Client: What is the target, and where does the antibody sit?

Consultant: It is sporulation initiation phosphotransferase F from Flavobacteriaceae. The antibody Fv covers helices and neighboring strands, where hydrophobic side chains lie among polar and charged ones.

Client: Here are the sequences, numbered sequentially along each chain rather than by an antibody scheme.

Target: MTINTICIIDDDPIFVFGSKILLRNNSFASDYLICQNGKEALDVITPLIESEESLPEVIFLDLNMPIMDGWEFLDEFGKLSEENNIRIYILSSSVDSRDIERAKNYGMVNGFIAKPLTDAKIKELAQEIEG

Starting Fv: VH: EVQLEESGPELVKPGASVKISCKASGYSFTRHWINWLRQKPGQGLEWIGWVANSLKYYNEKFKDKATLTADTSSSIVYMHLSSLTSDDNAVYFCTRERSMEYLDYWGEGTLLTVSS VL: DILMTQTPLSLPVSLGDQASISCRSSQSLQPDILSNYIEWYLQKPGQSPTLLIYKASNRYSGVPDRFSGSGSGTDFTLKISRVEAEDLGVYYCFQSLSLSYTFGAGTKLEVK

Backbone model:
């Protein structure tokens, strides 16, 4: 799978900038869509699903955000077309076993990654997507 | 064609506030960042901050001076400058940052004059 | 903040001369072998800046081949092989590796 567009859903601009640099340095994607909460992400992504415009192939999703958190986003996103090939990775400041178990209820969630992103984590992720 | 249309020149009194606009057209607004810069007369370029969709980040120097907002439905970024003094006399540019690579399209600049 | 030091600040030339402008960063702008987070911009009198070079050595679309960029890490150079009248103005180096983007102070290229 060739990754052209990534969406980062996170309200922390420092994390967003750092993640973009790391992903770019590893040639992980060509293009970046930034959303600061789940509602903004749905507003941007829903029209892309309904049209033939390019969708993000990967979403990095923070859980704790104002307005619409990561779990609420997953609930609403799960109501959209199942034929999209979007991979969702949850990013969390801590890896709680309860959150991991909850995430298993969402078929579109491909993984759970502890913040921060690192070169090693990005390389592992790229191998998983290829592989 | 990509275009960034800045609002026209501003002449204001000390202590006032001003709101400068940058209207983007010709591309997908949510996929690229907008940066704001300042250039005082006869001086170099200073970076003020960026806007990515609704997410913002500021140069620490400008945190108490500038407030950036975006209307994503109309593809307009705004910069509000407060408590103006003659030290704020400058041309203010908006520019598009293409996927964190480079600043490829620039507004024509907005001249701000704060006169006593 | 990453400090960007340009030299010289003023560069008088005769048309047809070669010109060389230096930019030194206080930190490496090269997080990996293939990436240098430095660009060069030209601001002609009364105009907005325009992009010349990105990633240290790549010419932006439409930039004449008399412009070339080189360097890595902390030391970078912009060269103009034969200066033309349209090349006069102020040249800025710029880094976008850190959260706080910074420009060099500028180099004014002007006729002797």
């Amino acid at each position: 799978m060739t990754i052209n567009t990534i969406c980062i859903i996170d309200d922390d601009p420092i994390f967003v900038f750092g993640s973009k640099i790391l992903l770019r340095n590893n040639s992980f994607a060509s293009d970046y869509l930034i959303c600061q909460n789940g509602k903004e992400a749905l507003d941007v992504i829903t029209p892309l699903i309904e049209s033939e415009e390019s969708l993000p192939e990967v979403i990095f999703l923070d859980l704790n955000m104002p307005i619409m958190d990561g779990w609420e986003f997953l609930d609403e996103f799960g109501k959209l077309s199942e034929e999209n090939n979007i991979r969702i990775y949850i990013l969390s400041s801590s890896v709680d076993s309860r959150d991991i178990e909850r995430a298993k209820n969402y078929g579109m969630v491909n993984g759970f990654i502890a913040k921060p992103l690192t070169d090693a984590k990005i390389k592992e992720l790229a191998q998983e997507i290829e592989g | 064609e990509v275009q960034l249309e800045e609002s026209g020149p501003e002449l204001v009194k000390p202590g006032a506030s001003v709101k400068i606009s940058c209207k983007a057209s010709g591309y997908s607004f949510t996929r690229h960042w907008i940066n704001w810069l300042r250039q005082k007369p006869g001086q170099g370029l200073e970076w003020i901050g960026w806007v990515a969709n609704s997410l913002k980040y500021y140069n620490e120097k400008f945190k108490d001076k500038a407030t950036l907002t975006a209307d994503t439905s109309s593809s307009i970024v705004y910069m509000h400058l407060s408590s103006l003094t003659s030290d704020d006399n400058a041309v203010y540019f908006c520019t598009r940052e293409r996927s964190m690579e480079y600043l490829d399209y620039w507004g024509e600049g907005t001249l701000l004059t704060v006169s006593s | 903040d990453i400090l960007m030091t340009q030299t010289p600040l003023s560069l008088p030339v005769s048309l047809g001369d070669q010109a060389s402008i230096s930019c030194r960063s206080s930190q490496s702008l090269q997080p990996d072998i293939l990436s240098n987070y430095i660009e060069w911009y030209l601001q002609k009198p009364g105009q907005s800046p325009t992009l010349l070079i990105y990633k240290a050595s790549n010419r932006y679309s439409g930039v004449p081949d008399r412009f070339s960029g080189s360097g890595s890490g902390t030391d970078f150079t912009l060269k103009i092989s034969r200066v033309e009248a349209e090349d006069l103005g102020v040249y800025y180096c710029f880094q976008s590796l850190s959260l706080s983007y910074t420009f060099g102070a500028g180099t004014k290229l002007e006729v002797k």

Consultant: Every structure and effect on binding here is a computational judgment from a structure prediction model's assessment of the interface, not a measurement.

Client: The first trial is VL Y37F. In CDR-L1, Tyr37 touches target Ile21 and hydrogen-bonds to Asn25. What happens?

Consultant: Predicted affinity is about the same, so the start remains the running best. Phenylalanine touches both residues without the hydrogen bond, suggesting the hydroxyl adds little here.

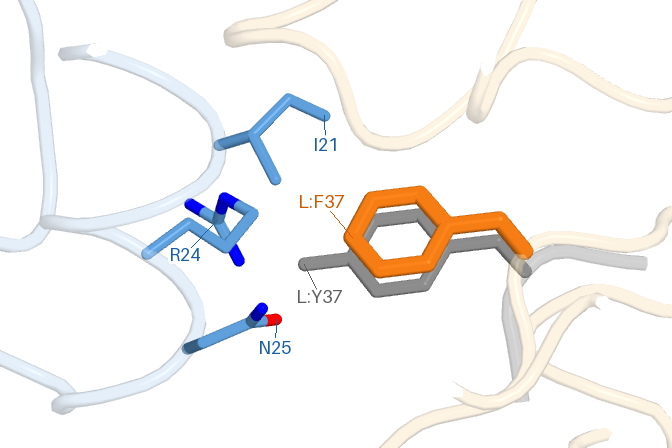
VL Y37F by target Ile21, Arg24 and Asn25, with the old side chain gray, the new orange and the target blue. Throughout, dashed lines are the polar contacts of just the one model drawn; a bond that most other predictions lack is treated as absent in the text.

Client: And VL S96L, in CDR-L3? The serine grazes target Phe17 and Ile21.

Consultant: That is a poorer predicted binder. Leucine only brushes Phe17, while VH Met100 loses target Arg24 and VL Tyr37 loses Ile21. The added bulk may displace its neighbors.

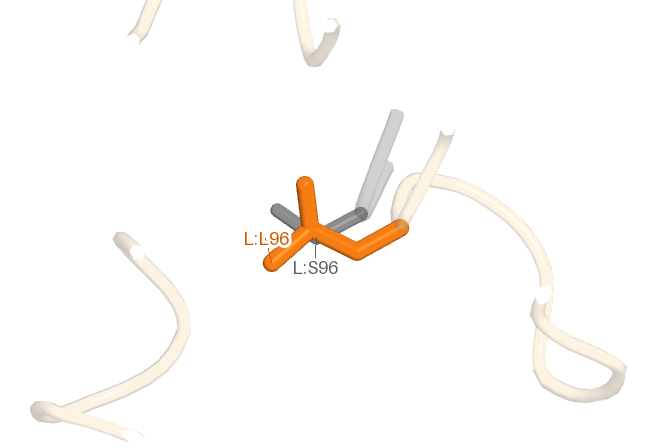
VL S96L, with no target residue close enough to draw.

Client: What about VH W33E with A52D? Trp33 in CDR-H1 lies against target Phe17, Lys20 and Ile34, and Ala52 in CDR-H2 also meets Ile34.

Consultant: Predicted affinity is far lower, and no reliable pose emerges. Burying two carboxylates against hydrophobic residues is probably costly, though their effects cannot be separated.

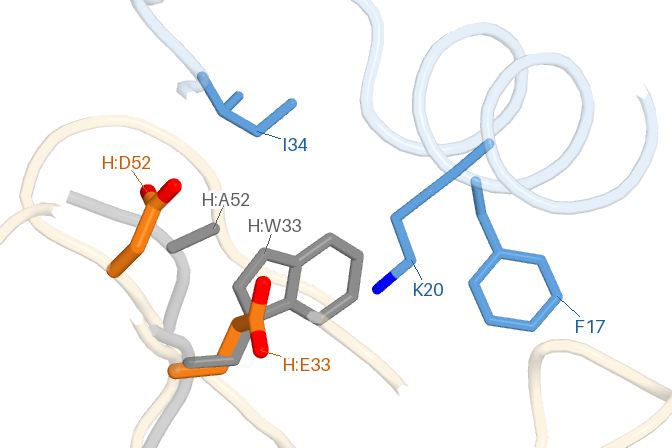
VH W33E and A52D laid onto the earlier pose, by target Phe17, Lys20 and Ile34.

Client: VH L55W? This CDR-H2 leucine nestles among target Asp11, Pro13, Val16, Ile34 and Gln36.

Consultant: It is expected to be a much weaker binder. Its placement is uncertain, but the indole may be too large for that niche.

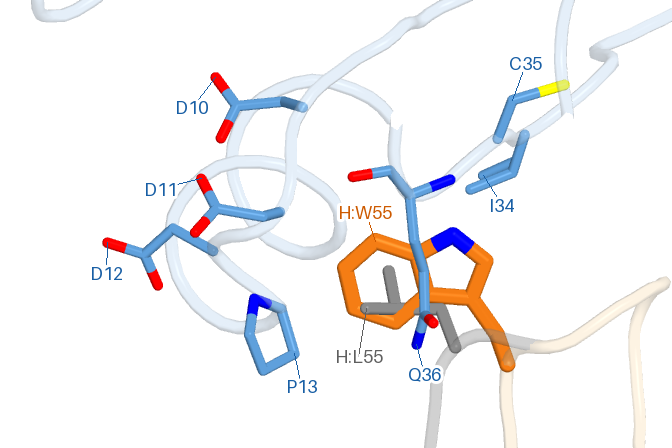
VH L55W by target Asp11, Pro13, Ile34 and Gln36.

Client: How about VH M100Q with VL L97I? Met100 in CDR-H3 contacts target Lys20, Ile21 and Arg24, and Leu97 in CDR-L3 touches Ile21.

Consultant: The pair gives a better predicted binder and becomes the running best. Gln100 forms a backbone hydrogen bond with Arg24, Ile97 only skims the target, and VH Ser99 gains a bond to target Ser30's backbone. These bonds may outweigh the lost packing, but neither mutation can take sole credit.

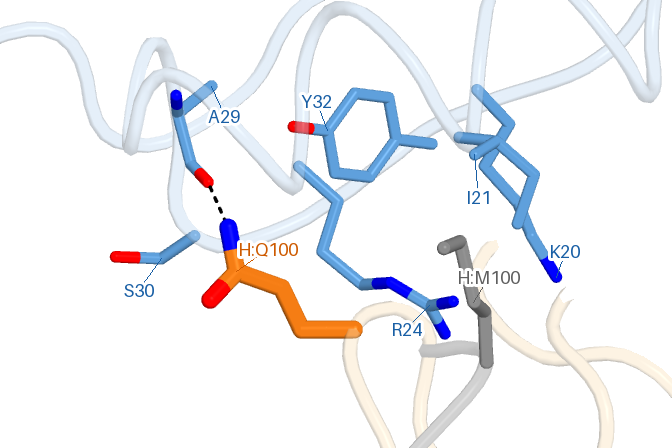
VH M100Q by target Lys20, Ile21, Arg24 and Ser30.

Client: Then VH N53M with Q100F? Asn53 in CDR-H2 bonds to target Ile34's backbone and touches Glu40, while Gln100 has that Arg24 bond.

Consultant: Predicted affinity is much lower. Met53 rests on target Glu40 and Val44, and Phe100 on Lys20, Tyr32 and Ile34. Both original hydrogen bonds disappear, and the new packing apparently cannot compensate.

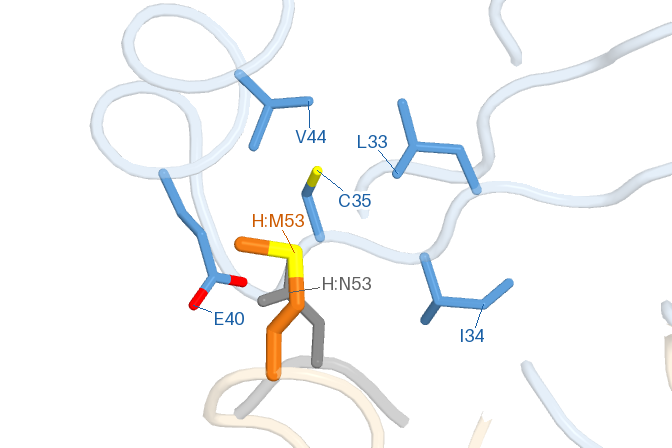
VH N53M by target Ile34, Glu40 and Val44.

Client: VH T30Q with S54H? Thr30 in CDR-H1 touches target Val44. VH Ser54 contacts target Gln36 and hydrogen-bonds to Glu40.

Consultant: This is expected to be a weaker binder. Gln30 hardly reaches the target, and His54 keeps both neighbors without the hydrogen bond. Either loss could be responsible.

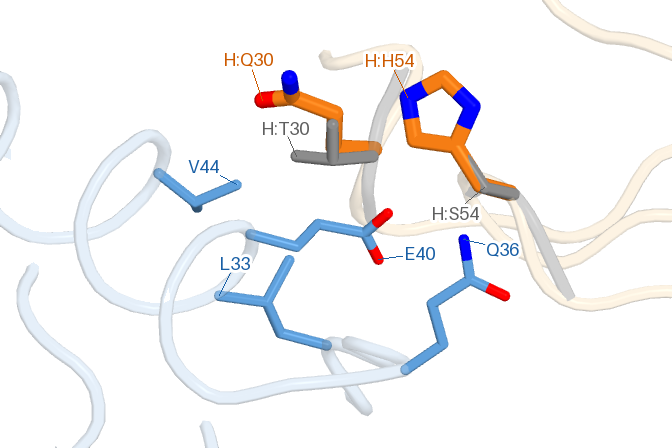
VH T30Q and S54H by target Leu33, Gln36, Glu40 and Val44.

Client: What of VH L55N with VL L99T? Leu55 sits against target Asp11, Pro13, Val16 and Ile34, and Leu99 in CDR-L3 covers Ile14 and Phe17.

Consultant: The result is a far poorer predicted binder. Asn55 bonds to target Cys35's backbone but leaves Asp11, Pro13 and Val16, and Thr99 loses Ile14. Polar side chains probably cover this largely hydrophobic patch less well.

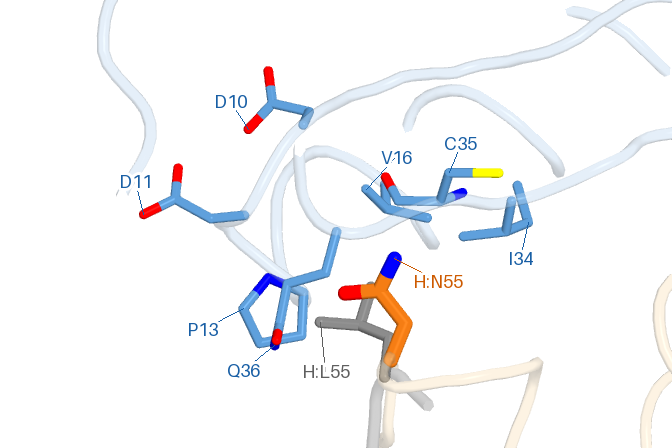
VH L55N by target Pro13, Val16, Ile34 and Cys35.

Client: And VH W33V alone, replacing the ring on target Phe17, Lys20 and Ile34?

Consultant: Predicted affinity is far lower, with no dependable pose. Valine is hydrophobic, but likely too short to span those residues.

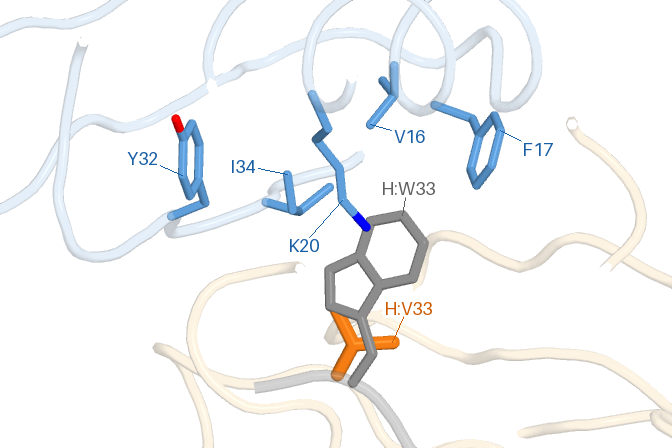
VH W33V by target Phe17, Lys20 and Ile34.

Client: VH L55Y with E101Y? Leu55 occupies its niche by target Pro13 and Ile34, while Glu101 in CDR-H3 just brushes Arg24.

Consultant: That is expected to be a much weaker binder, and it cannot be placed with confidence. Crowding at position 55 would fit the tryptophan result, although E101Y may contribute.

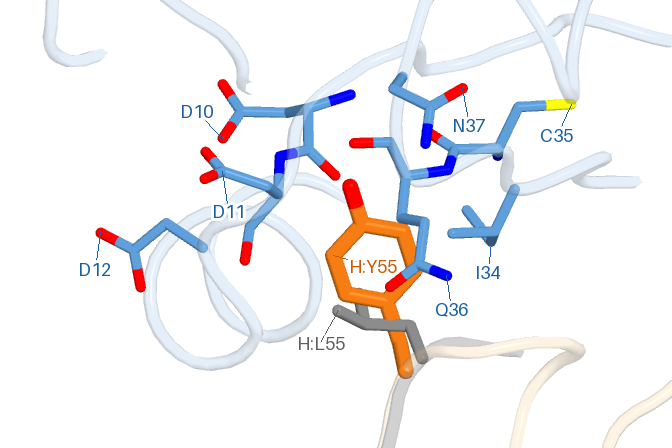
VH L55Y laid onto the earlier pose, by target Asp11, Ile34 and Gln36.

Client: What does VL Q30D do? This CDR-L1 glutamine has no consistent target contact.

Consultant: Predicted affinity is higher, and the mutation joins the running best. Aspartate makes no lasting contact either. VL Tyr37 regains target Ile21 while other contacts fade, including VH Ser99's bond to target Ser30. The contacts do not explain the gain.

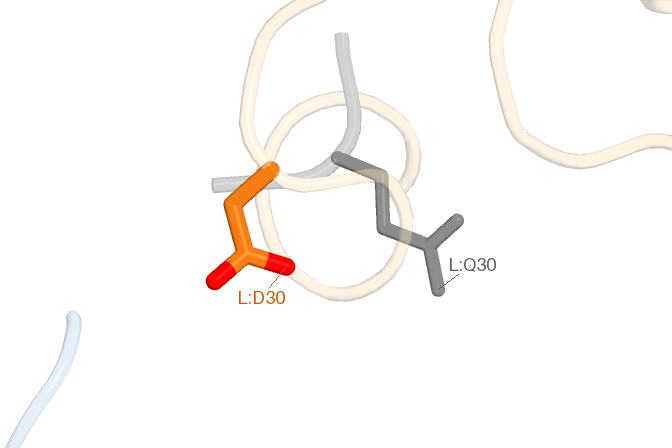
VL Q30D, with the old binder laid onto the new pose and no target residue near enough to draw.

Client: Suppose VL Y37F is paired with S96G? Tyr37 now touches target Ile21 and Arg24 and bonds to Asn25, while Ser96 grazes Phe17 and Ile21.

Consultant: Together they make a poorer predicted binder. Phe37 keeps the packing but loses Asn25, which bonds to VL Asn36 instead, and Gly96 remains marginal. Since Y37F alone changes little, glycine's flexibility is a suspect, but the background also differs.

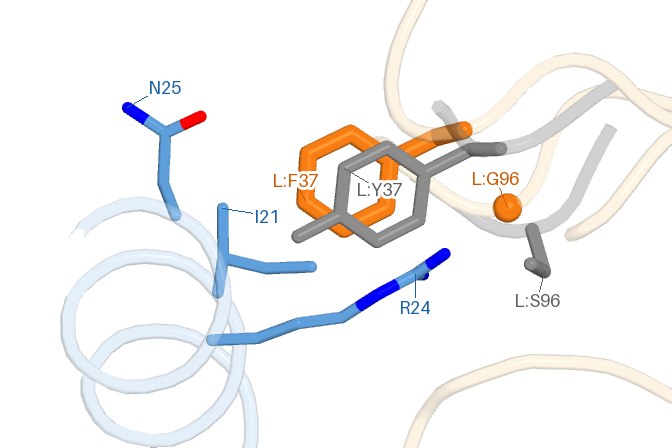
VL Y37F and S96G by target Ile21, Arg24 and Asn25.

Client: VH W33F? The tryptophan currently rests on target Phe17 and Lys20.

Consultant: Predicted affinity is much lower, and the pose is unresolved. A smaller aromatic ring seems unable to replace the broad indole.

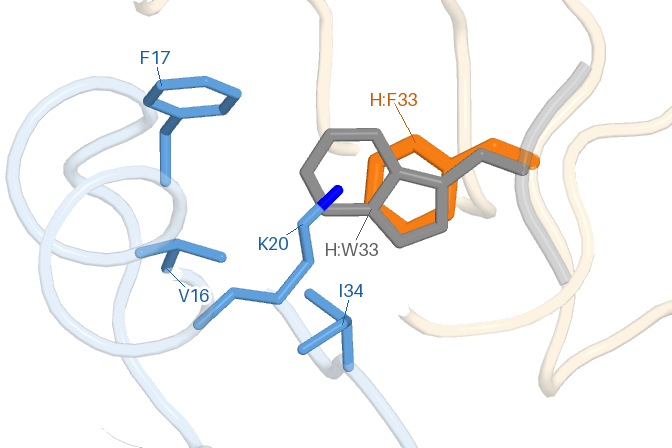
VH W33F laid onto the earlier pose, by target Val16, Phe17, Lys20 and Ile34.

Client: And VH R31L, in CDR-H1? On the target, the arginine forms a salt bridge with Asp31, touches Leu33, and hydrogen-bonds to Thr5 and the Ser54 backbone.

Consultant: Predicted affinity is essentially unchanged, so the running best stands. Leucine keeps only the Leu33 contact. Perhaps those polar bonds barely repay the cost of shedding water.

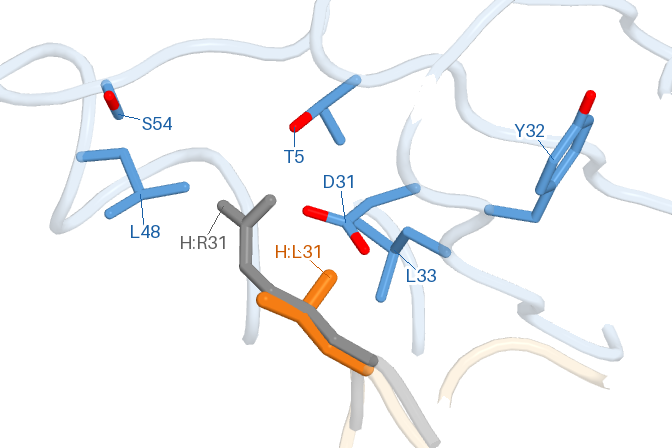
VH R31L by target Thr5, Asp31, Leu33 and Ser54.

Client: How about VH T30F? The threonine now only skims target Tyr32, Leu33, Ile34 and Val44.

Consultant: This is expected to be a stronger binder and becomes the running best. The ring settles against target Leu33, Val44 and Leu48, although VH Arg31 loses its bond to Thr5. Covering that hydrophobic patch likely supplies the gain.

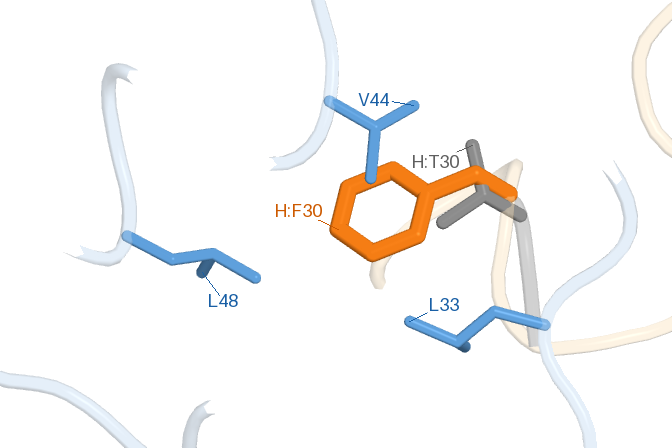
VH T30F by target Leu33, Val44 and Leu48.

Client: VL I33V, where the CDR-L1 isoleucine touches target Asn25?

Consultant: Predicted affinity holds about level, and isoleucine stays. Valine scarcely reaches Asn25, suggesting that this contact matters little.

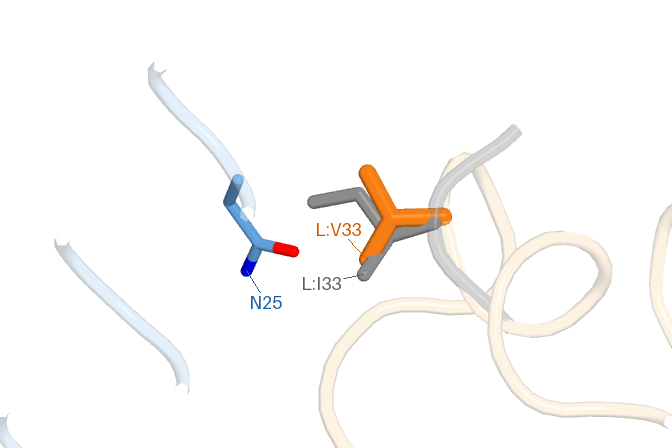
VL I33V by target Asn25.

Client: Which design is best overall?

Consultant: The one carrying VH T30F and M100Q with VL Q30D and L97I. It is a far better predicted binder than the start, with a confidently modelled interface.

Final Fv: VH: EVQLEESGPELVKPGASVKISCKASGYSFFRHWINWLRQKPGQGLEWIGWVANSLKYYNEKFKDKATLTADTSSSIVYMHLSSLTSDDNAVYFCTRERSQEYLDYWGEGTLLTVSS VL: DILMTQTPLSLPVSLGDQASISCRSSQSLDPDILSNYIEWYLQKPGQSPTLLIYKASNRYSGVPDRFSGSGSGTDFTLKISRVEAEDLGVYYCFQSISLSYTFGAGTKLEVK

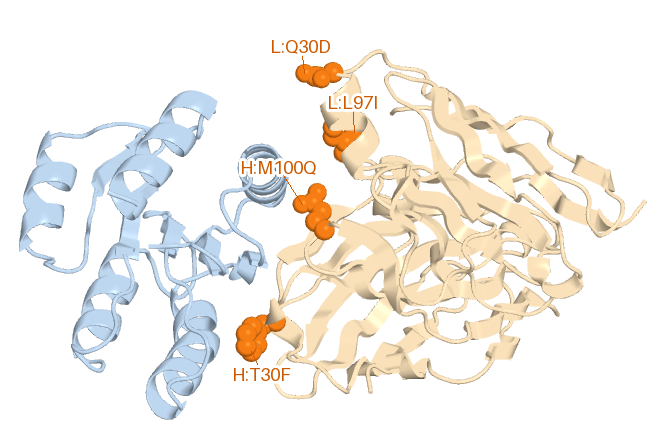
The final complex, with the target pale blue, the binder pale orange and side chains that differ from the start as orange spheres.

Client: So what does this target want from a binder?

Consultant: The predictions favor a closely fitted hydrophobic center: tryptophan at VH 33 across target Phe17, Lys20 and Ile34, and leucine at VH 55 beside Pro13 and Val16. VH Trp50 and Tyr57 and VL Leu99 and Tyr101 complete the cover of target Pro13, Ile14 and Phe17, though none is tested alone. Phenylalanine at VH 30 extends the packing to target Leu33, Val44 and Leu48.

Around that center, they favor hydrogen-bonding residues at VH Asn53, Ser54 and Gln100, the last alongside VL Ile97, all on evidence from paired mutations. Aspartate at VL 30 is preferred for unclear reasons, while VH 31, VL 33 and VL 37 tolerate the single changes tried. The predictions argue against shrinking VH Trp33, putting bulky rings or a polar residue at VH 55, and enlarging VL Ser96 to leucine.